# Reading a Binding Surface: An Antibody Fv on a Phloem Protein

The surface at stake is a run of neighbouring β-strands and the loops beside them. It mixes greasy side chains, exposed backbone, a few acidic groups and a conspicuous set of basic ones. It belongs to 16 kDa phloem protein 1 from Rhodamnia argentea, and the sequence shown may be only one domain of that protein. The binder is an antibody Fv, whose heavy-chain and light-chain loops share the surface between them.

Structures and outcomes alike are computed: every verdict on binding here comes from judging interfaces in predicted structures, not from measurement.

Target sequence: MPILMTEGILEVLLVNAEGIQHPHLIWKPTYYLIAECGAHVHRTKISSGKDDKAWWNEKFAFELQPSDFRNSTHLKIRIKKSGFFSQGTFAGETIIYLGGIFSEGLDRGSLEVEPAPYNVVLEDNTYRGQITLGLKFIANVCTNLK

Starting binder, heavy-chain then light-chain: VH: QVQLQESGPGLVAPSQSLSITCTVSGFPLAISYINWVRQPPGKGLEWLGMIDYSGDTDYNSALKSRLSISKDNSKSQVFLKMNSLHTDDTARYYCARDIFGSLAYWGQGTTLTVSS VL: DIVLTQSPASLSASVGETVTITCRASGNVDIFLAWYQQKQGKSPQLLVYYASKLADGVPSRFSGSGSGTQYSLKINSLQPDDFGSYYCQHDDKNSVTFGGGTKLEIK

Predicted complex (target, then binder):
Amino acid sequence: MPILMTEGILEVLLVNAEGIQHPHLIWKPTYYLIAECGAHVHRTKISSGKDDKAWWNEKFAFELQPSDFRNSTHLKIRIKKSGFFSQGTFAGETIIYLGGIFSEGLDRGSLEVEPAPYNVVLEDNTYRGQITLGLKFIANVCTNLK
Amino acid sequence: QVQLQESGPGLVAPSQSLSITCTVSGFPLAISYINWVRQPPGKGLEWLGMIDYSGDTDYNSALKSRLSISKDNSKSQVFLKMNSLHTDDTARYYCARDIFGSLAYWGQGTTLTVSS
Amino acid sequence: DIVLTQSPASLSASVGETVTITCRASGNVDIFLAWYQQKQGKSPQLLVYYASKLADGVPSRFSGSGSGTQYSLKINSLQPDDFGSYYCQHDDKNSVTFGGGTKLEIK
């Protein structure tokens, strides 16, 4: 399918997370995220702690195929601990549904959602943590037959 | 068909600079991640750095002060520059396209010899 | 800073044998581990990504496995074309590194 393939980019701006720390810890833990979109997986840098939040200020992107746009795709984010004995253990999870962003972005050529908080299910099954991230979808990045 | 091809000077004197061009085809450079890797004769692979879709770069920390990676999307080219060359920089230099966090497509590489 | 330790560094085997090469990471790499084959005088080629997924065109006699810090590449029924060097690699944008390589030689 050389010339009719529509490709796109989903760009993620990961800002910070809050409300994911245990209140009894003397030492503030650090975290990294595993972000999944379709067959694509991204592991983020390790966060830094400031103002009782975990900070990344990290931008990354997924290269998407047309099938990704048609199948009500979601962005699944798992938060993992980075530290003594807890390295790589689950700290929280969120799922962000992308169907509306893809459909509107395909119609307009792109769509940007400003950074906003998304609720996180924590390891104790409470729904009190938040991740702040922005999303930008850029459609019609034609591969061009060069 | 995805292709990457490196071209460079072949032979360079110590203390001078290296410039290598990676020309790509069969995929859109503008949304791609491109990495540079080198291999000294008879030795293993060493990652040098990468350039992401937006033009942001990251480098091997041991070499960062001497490396610069840039690209020109309109020419489908990625550039590697390395300053202050040493004989230890003698190697085959590769560019590679990163898909799924892995170097899925590699150029044939170009040999650099640093010698008087 | 992740360090990848491959073993063995060198391995002799006959056509038709099954071999296993291991890669140990100094920290959890969360399946972000790839395997490459490099034949003499050629560029590396991707065999396995995400620890266990075969790249397009790679024969099913190759398989990757592992999790956390311990990973393996298994080659069943060695063919003459399989001799060469094998590298593991970790790339997750926090750390990019290659293992030291395993040279697979004909016995």

Residues are numbered sequentially along each chain as shown, not by an antibody numbering scheme. In the starting model, the heavy-chain lies over target residues Ile9, Glu11, Ala61, Glu63 and Val141. The light-chain covers Tyr32, Ile34, Val41 and the basic residues Arg43, Lys45 and Lys80. His40 meets the third heavy-chain loop. Each trial below starts from the working design, meaning the best one so far.

## His40, Tyr32 and the basic patch

Trial 1 makes two replacements: leucine in place of heavy-chain Phe100, and tyrosine in place of light-chain Asp30. Phe100 rests against the target's His40. Asp30 hydrogen-bonds to Tyr32, lies against its ring, and forms salt bridges with Arg43 and Lys80. The variant carrying both binds the target much worse, probably, and the working design stays as it is. The model gives no trustworthy placement for the new side chains, so there are no new contacts to read. One likely factor is the loss of a negative charge facing two basic residues, but the pair cannot be separated here.

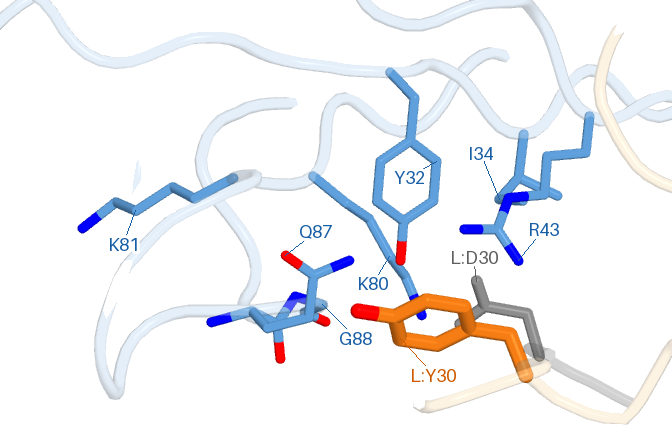
Tyrosine in place of light-chain Asp30, laid onto the earlier design's pose, near target residues Tyr32, Arg43 and Lys80; the old side chain is gray, the new one orange and the target's residues blue. Each close-up shows one of several predicted models, with close polar atoms joined by dashes; the text follows the consensus of the predictions, so the two can differ.

Trial 2 puts isoleucine in place of heavy-chain Tyr53 and threonine in place of light-chain Asp30. Tyr53, in the second heavy-chain loop, hydrogen-bonds to the target's Glu11 and also touches Phe60 and Ala61. Asp30 has the contacts already described. Swapping in both will leave the binder a much weaker one, by prediction, so neither is kept. Again the interface is not modelled reliably. Isoleucine cannot hydrogen-bond to Glu11 and threonine carries no charge, so either change could plausibly contribute.

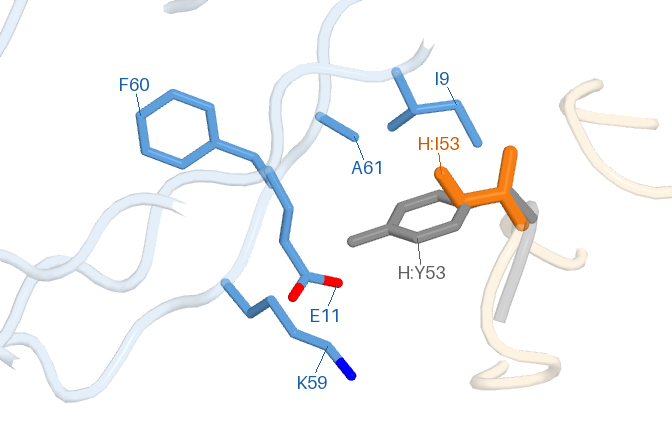
Isoleucine in place of heavy-chain Tyr53, laid onto the earlier design's pose, near target residues Glu11, Phe60 and Ala61.

Trial 3 returns to heavy-chain Phe100, this time alone, with glutamine in its place. The old residue's one listed contact is its packing against His40. The glutamine variant is predicted to bind the target far worse, and the working design is unchanged. No dependable position emerges for the new side chain. Glutamine is polar and has no aromatic ring, which probably suits the place beside His40 poorly.

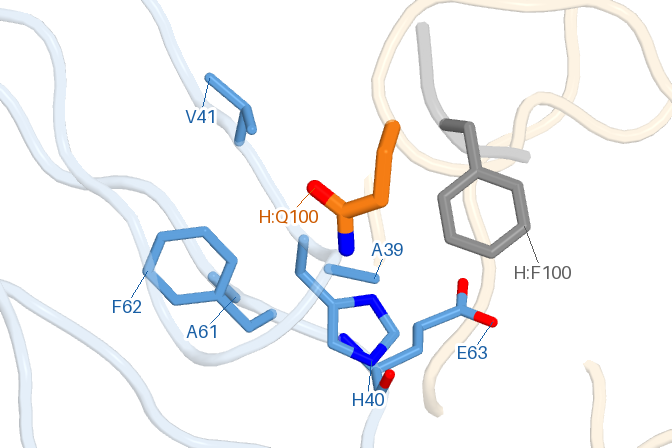
Glutamine in place of heavy-chain Phe100, near target residues His40, Val41 and Glu63.

## The Ala61 backbone and the loop at Lys45

Trial 4 pairs isoleucine in place of heavy-chain Tyr33 with leucine in place of light-chain Lys93. The side chain of Tyr33 hydrogen-bonds to the target's backbone at Ala61, while Lys93 lies against His42. When the pair is modelled, the complex with the target is strongly destabilized, so both are dropped. The prediction leaves the binding arrangement unsettled. Isoleucine cannot replace the tyrosine's hydrogen bond, which may be part of the cause, though the share due to leucine is unknown.

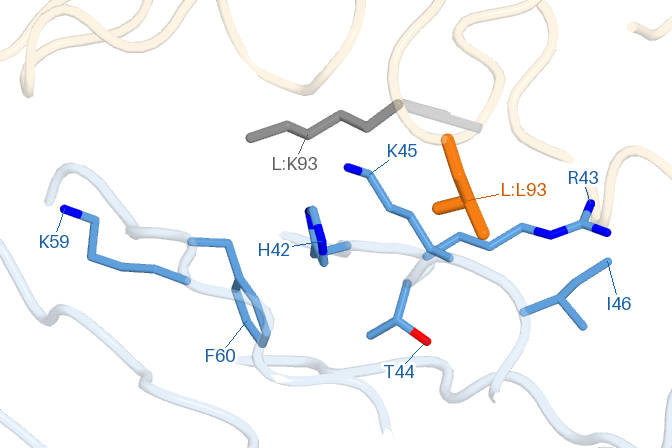
Leucine in place of light-chain Lys93, laid onto the earlier design's pose, near target residues His42, Arg43 and Lys45.

Trial 5 is a single replacement in the third light-chain loop: glutamate in place of Asn94. The asparagine side chain hydrogen-bonds to the target's backbone at Thr44 and leans on Lys45. The variant is built from the working design; toward the target it is, by prediction, the stronger binder, and it becomes the new working design. The glutamate side chain now hydrogen-bonds to the backbone at Ile46. Nearby, light-chain Lys93 gains contact with Thr44, while light-chain Asp92 loses its packing against Arg43. A negative charge probably suits this basic neighbourhood, although no salt bridge appears in the model.

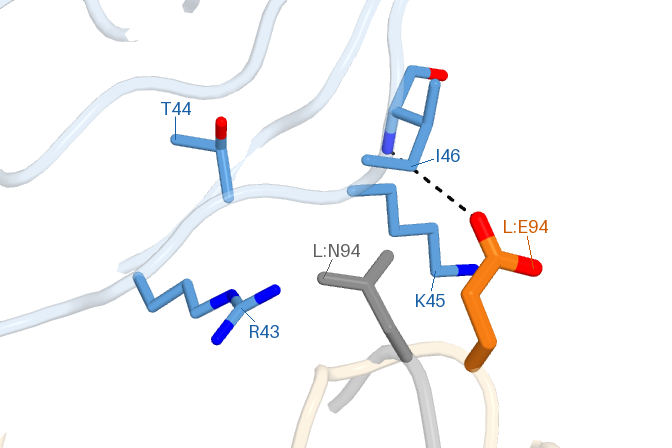
Glutamate in place of light-chain Asn94, near target residues Thr44, Lys45 and Ile46.

## The strand backbone at Val41

Trial 6 places isoleucine where light-chain Tyr50 stood, in the second light-chain loop. The tyrosine packs on the target's Val41, and its side chain hydrogen-bonds to the backbone there. The isoleucine variant binds the target much worse, probably, and Tyr50 stays. The new complex cannot be placed with confidence. Isoleucine is greasy enough to sit near a valine but has no group for the hydrogen bond, which is the likeliest loss.

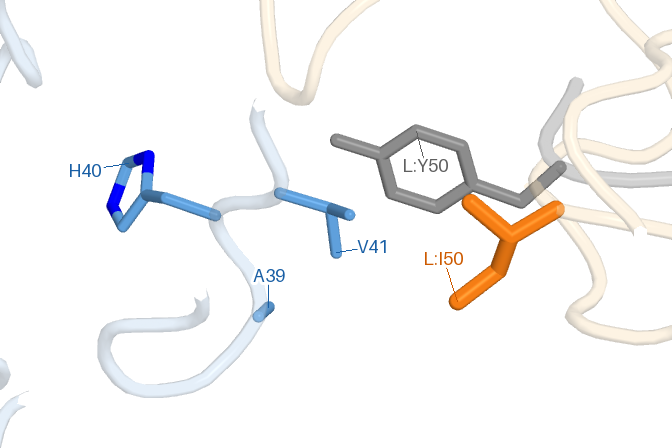
Isoleucine in place of light-chain Tyr50, near target residues Ala39, His40 and Val41.

Trial 7 tries phenylalanine in place of the same Tyr50, together with asparagine in place of light-chain Asp91, which only grazes Arg43. Swapping in both will leave a much weaker binder of the target, by prediction, and the working design stands. The model offers no reliable new contacts. Phenylalanine keeps the ring but lacks the hydroxyl, so a missing hydrogen bond would again fit, though the lost charge at Asp91 may matter too.

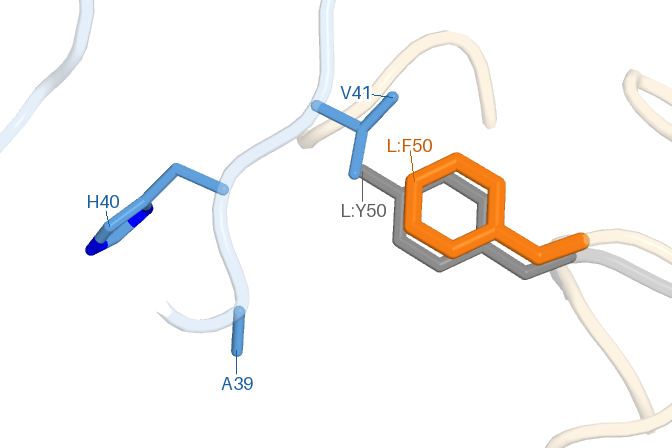
Phenylalanine in place of light-chain Tyr50, near target residues Ala39, His40 and Val41.

## Between Arg43 and Lys80

Trial 8 changes two light-chain residues: glutamate in place of Asp30 and asparagine in place of Asp92. In the working design, Asp30 hydrogen-bonds to Tyr32, packs on Tyr32 and Ile34, and bridges to both Arg43 and Lys80. Asp92 makes only light contact with Arg43 and Thr44. The doubly changed variant is predicted to bind the target better, and both replacements are carried forward. Glu30 keeps the hydrogen bond to Tyr32 and the salt bridge with Lys80, but gives up the one with Arg43 and the packing on Ile34. Asn92 now packs on Arg43. Keeping an acid at position 30 plausibly helps, yet the contacts do not show which replacement brings the gain.

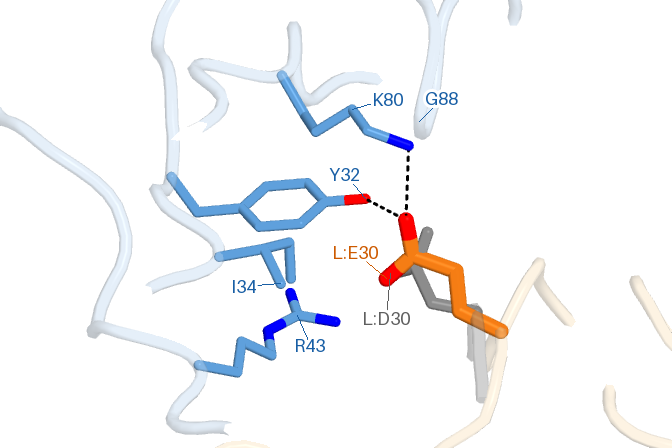
Glutamate in place of light-chain Asp30, near target residues Tyr32, Arg43 and Lys80.

## Lys59 and its neighbours

Trial 9 combines tyrosine in place of heavy-chain Ser54 with glycine in place of light-chain Tyr50. Ser54 hydrogen-bonds to the target's Lys59; Tyr50 still holds Val41 by packing and a hydrogen bond. When the two are modelled together, the complex with the target is strongly destabilized, and neither is kept. No firm arrangement remains to describe. Glycine has no side chain to supply either of Tyr50's contacts, a probable factor, while the effect of the new tyrosine stays hidden.

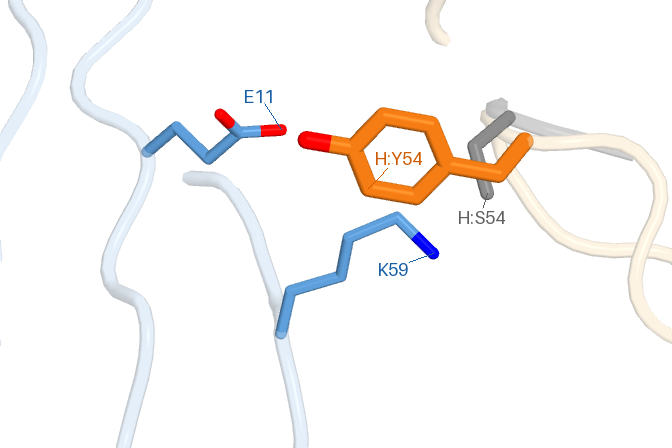
Tyrosine in place of heavy-chain Ser54, laid onto the earlier design's pose, near target residues Glu11 and Lys59.

Trial 10 stays on the heavy-chain, with histidine in place of Ser32 and leucine in place of Ser54. Ser32 makes only marginal contact with Glu63, and Ser54 has its hydrogen bond to Lys59. The variant is built from the working design; toward the target it is, by prediction, much the weaker binder, and it is set aside. This time the new contacts can be read. His32 hydrogen-bonds to and packs on Glu63, Leu54 packs on Lys59, and heavy-chain Asp52 gains a salt bridge with Lys45. But the whole pose shifts, and Tyr33 and Tyr53 lose their hydrogen bonds to Ala61 and Glu11. Those losses probably outweigh the local gains.

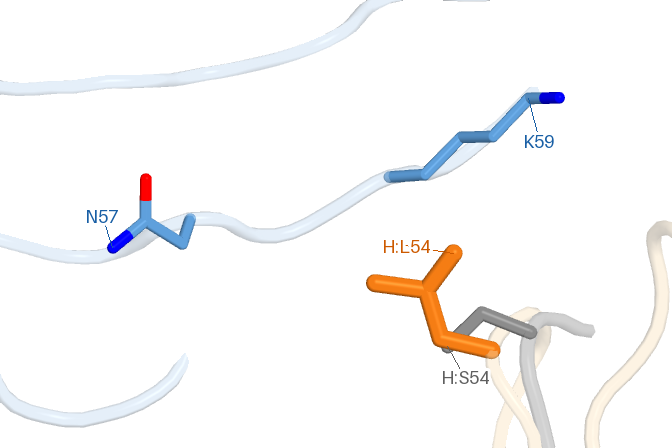
Leucine in place of heavy-chain Ser54, with the old binder laid onto the new pose, near target residues Asn57 and Lys59.

## His42 beneath the light-chain

Trial 11 puts glycine in place of light-chain Lys93, which packs on His42. The glycine variant binds the target worse, probably, and the lysine is retained. Gly93 only brushes Arg43 and Lys45. Contacts also vanish elsewhere: Asn92 leaves Arg43, Glu94 loses its hydrogen bond at Ile46, and heavy-chain Pro28 no longer packs on Leu145. Removing the side chain probably costs both direct contact and support for its neighbours.

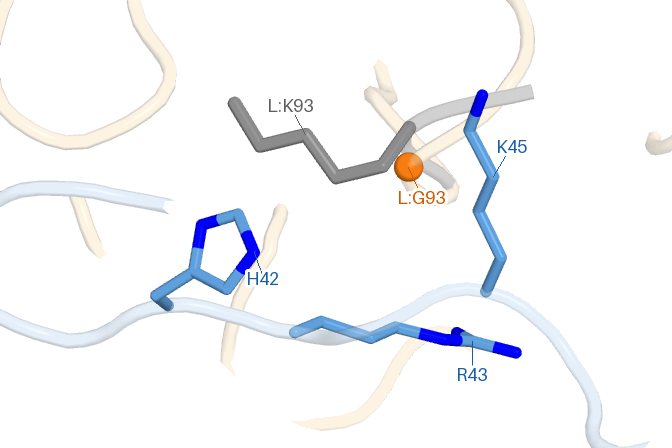
Glycine in place of light-chain Lys93, near target residues His42, Arg43 and Lys45.

## Ile9 and Val141

Trial 12 places glutamine where heavy-chain Ile31 stood, in the first heavy-chain loop. The isoleucine packs on the target's Thr6, Ile9 and Val141. Swapping in glutamine will leave a much weaker binder, by prediction, so Ile31 remains. The modelled interface loses its definition. A polar side chain is probably a poor match for a site lined by isoleucine and valine.

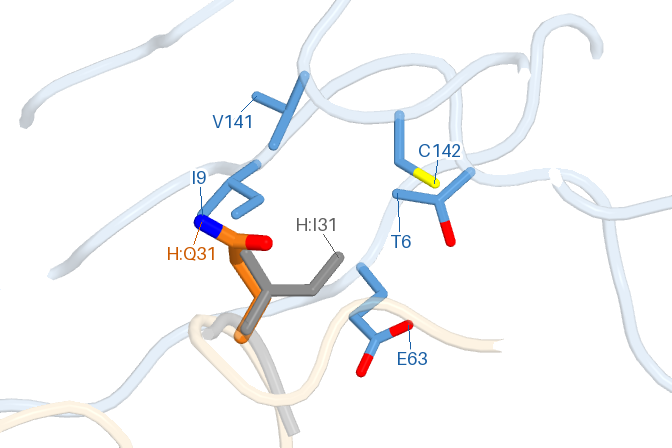
Glutamine in place of heavy-chain Ile31, laid onto the earlier design's pose, near target residues Thr6, Ile9 and Val141.

## From Glu63 and Lys80 to the centre

Trial 13 replaces a charged residue on each chain: methionine for heavy-chain Arg97 and glycine for light-chain Glu30. Arg97 forms a salt bridge with Glu63, and Glu30 joins Tyr32 and Lys80. The variant with both is predicted to bind the target far worse, and the working design is kept. Its contacts cannot be assigned with any confidence. Both replacements remove a charge that faces an opposite one, a likely cause, though not one that can be divided between them.

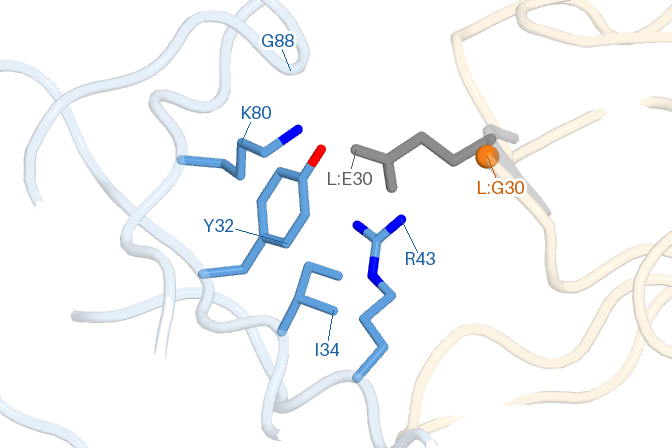
Glycine in place of light-chain Glu30, laid onto the earlier design's pose, near target residues Tyr32, Arg43 and Lys80.

Trial 14 puts methionine in place of heavy-chain Gly101, in the third loop, where the glycine has no lasting contact with the target. When methionine is modelled there, the complex with the target is stabilized, and the replacement is carried forward. Met101 packs on His42 and Arg43. Light-chain Glu30 regains contact with Ile34, and light-chain Phe32 now reaches His42. A long, nonpolar side chain probably adds contact where glycine has none to offer.

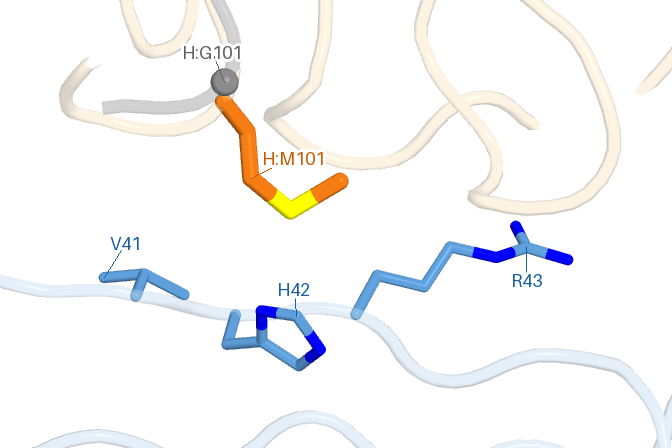
Methionine in place of heavy-chain Gly101, near target residues Val41, His42 and Arg43.

## The finished interface

The best design overall is the one from trial 14. It differs from the start by heavy-chain Met101 and light-chain Glu30, Asn92 and Glu94, and it is predicted to bind far better than the starting binder.

Final binder, heavy-chain then light-chain: VH: QVQLQESGPGLVAPSQSLSITCTVSGFPLAISYINWVRQPPGKGLEWLGMIDYSGDTDYNSALKSRLSISKDNSKSQVFLKMNSLHTDDTARYYCARDIFMSLAYWGQGTTLTVSS VL: DIVLTQSPASLSASVGETVTITCRASGNVEIFLAWYQQKQGKSPQLLVYYASKLADGVPSRFSGSGSGTQYSLKINSLQPDDFGSYYCQHDNKESVTFGGGTKLEIK

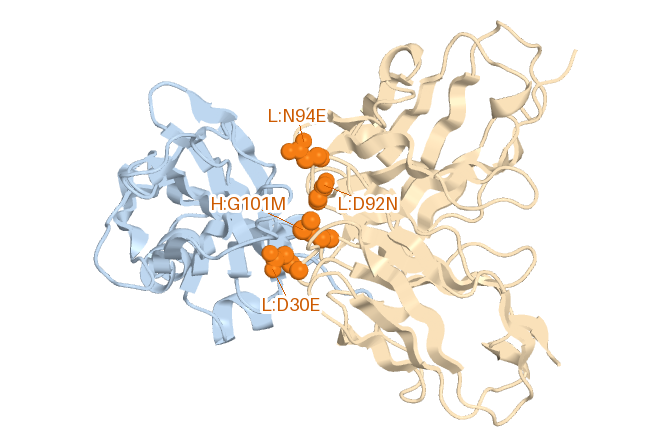
The whole final complex, with the target pale blue, the binder pale orange, and the side chains that differ from the start as orange spheres.

## What this target wants from a binder

The predictions favor an acid at light-chain position 30, facing Tyr32 and Lys80. Tyrosine, threonine and glycine all fare badly there, though always alongside a second replacement. Light-chain position 50 favors tyrosine, which offers both a ring and a hydrogen bond to the backbone at Val41. Isoleucine fails there alone, and phenylalanine and glycine fail in company.

Around Arg43 and Lys45, glutamate at light-chain position 94 is favored on its own evidence, and lysine at 93 is better kept than cut to glycine. Asparagine at 92 is compatible with the best design, but its own contribution is unproven.

On the heavy-chain, position 31 favors a greasy side chain against Ile9 and Val141, and position 100 favors phenylalanine beside His40. Methionine at 101 usefully fills space over His42 and Arg43. Tyr33, Tyr53 and Arg97 look worth keeping for their bonds to Ala61, Glu11 and Glu63, although each was replaced only together with another residue.

What to avoid, on these predictions, is a polar group on the greasy patch, the loss of a charge that faces its opposite, and a new local contact bought by shifting the whole pose.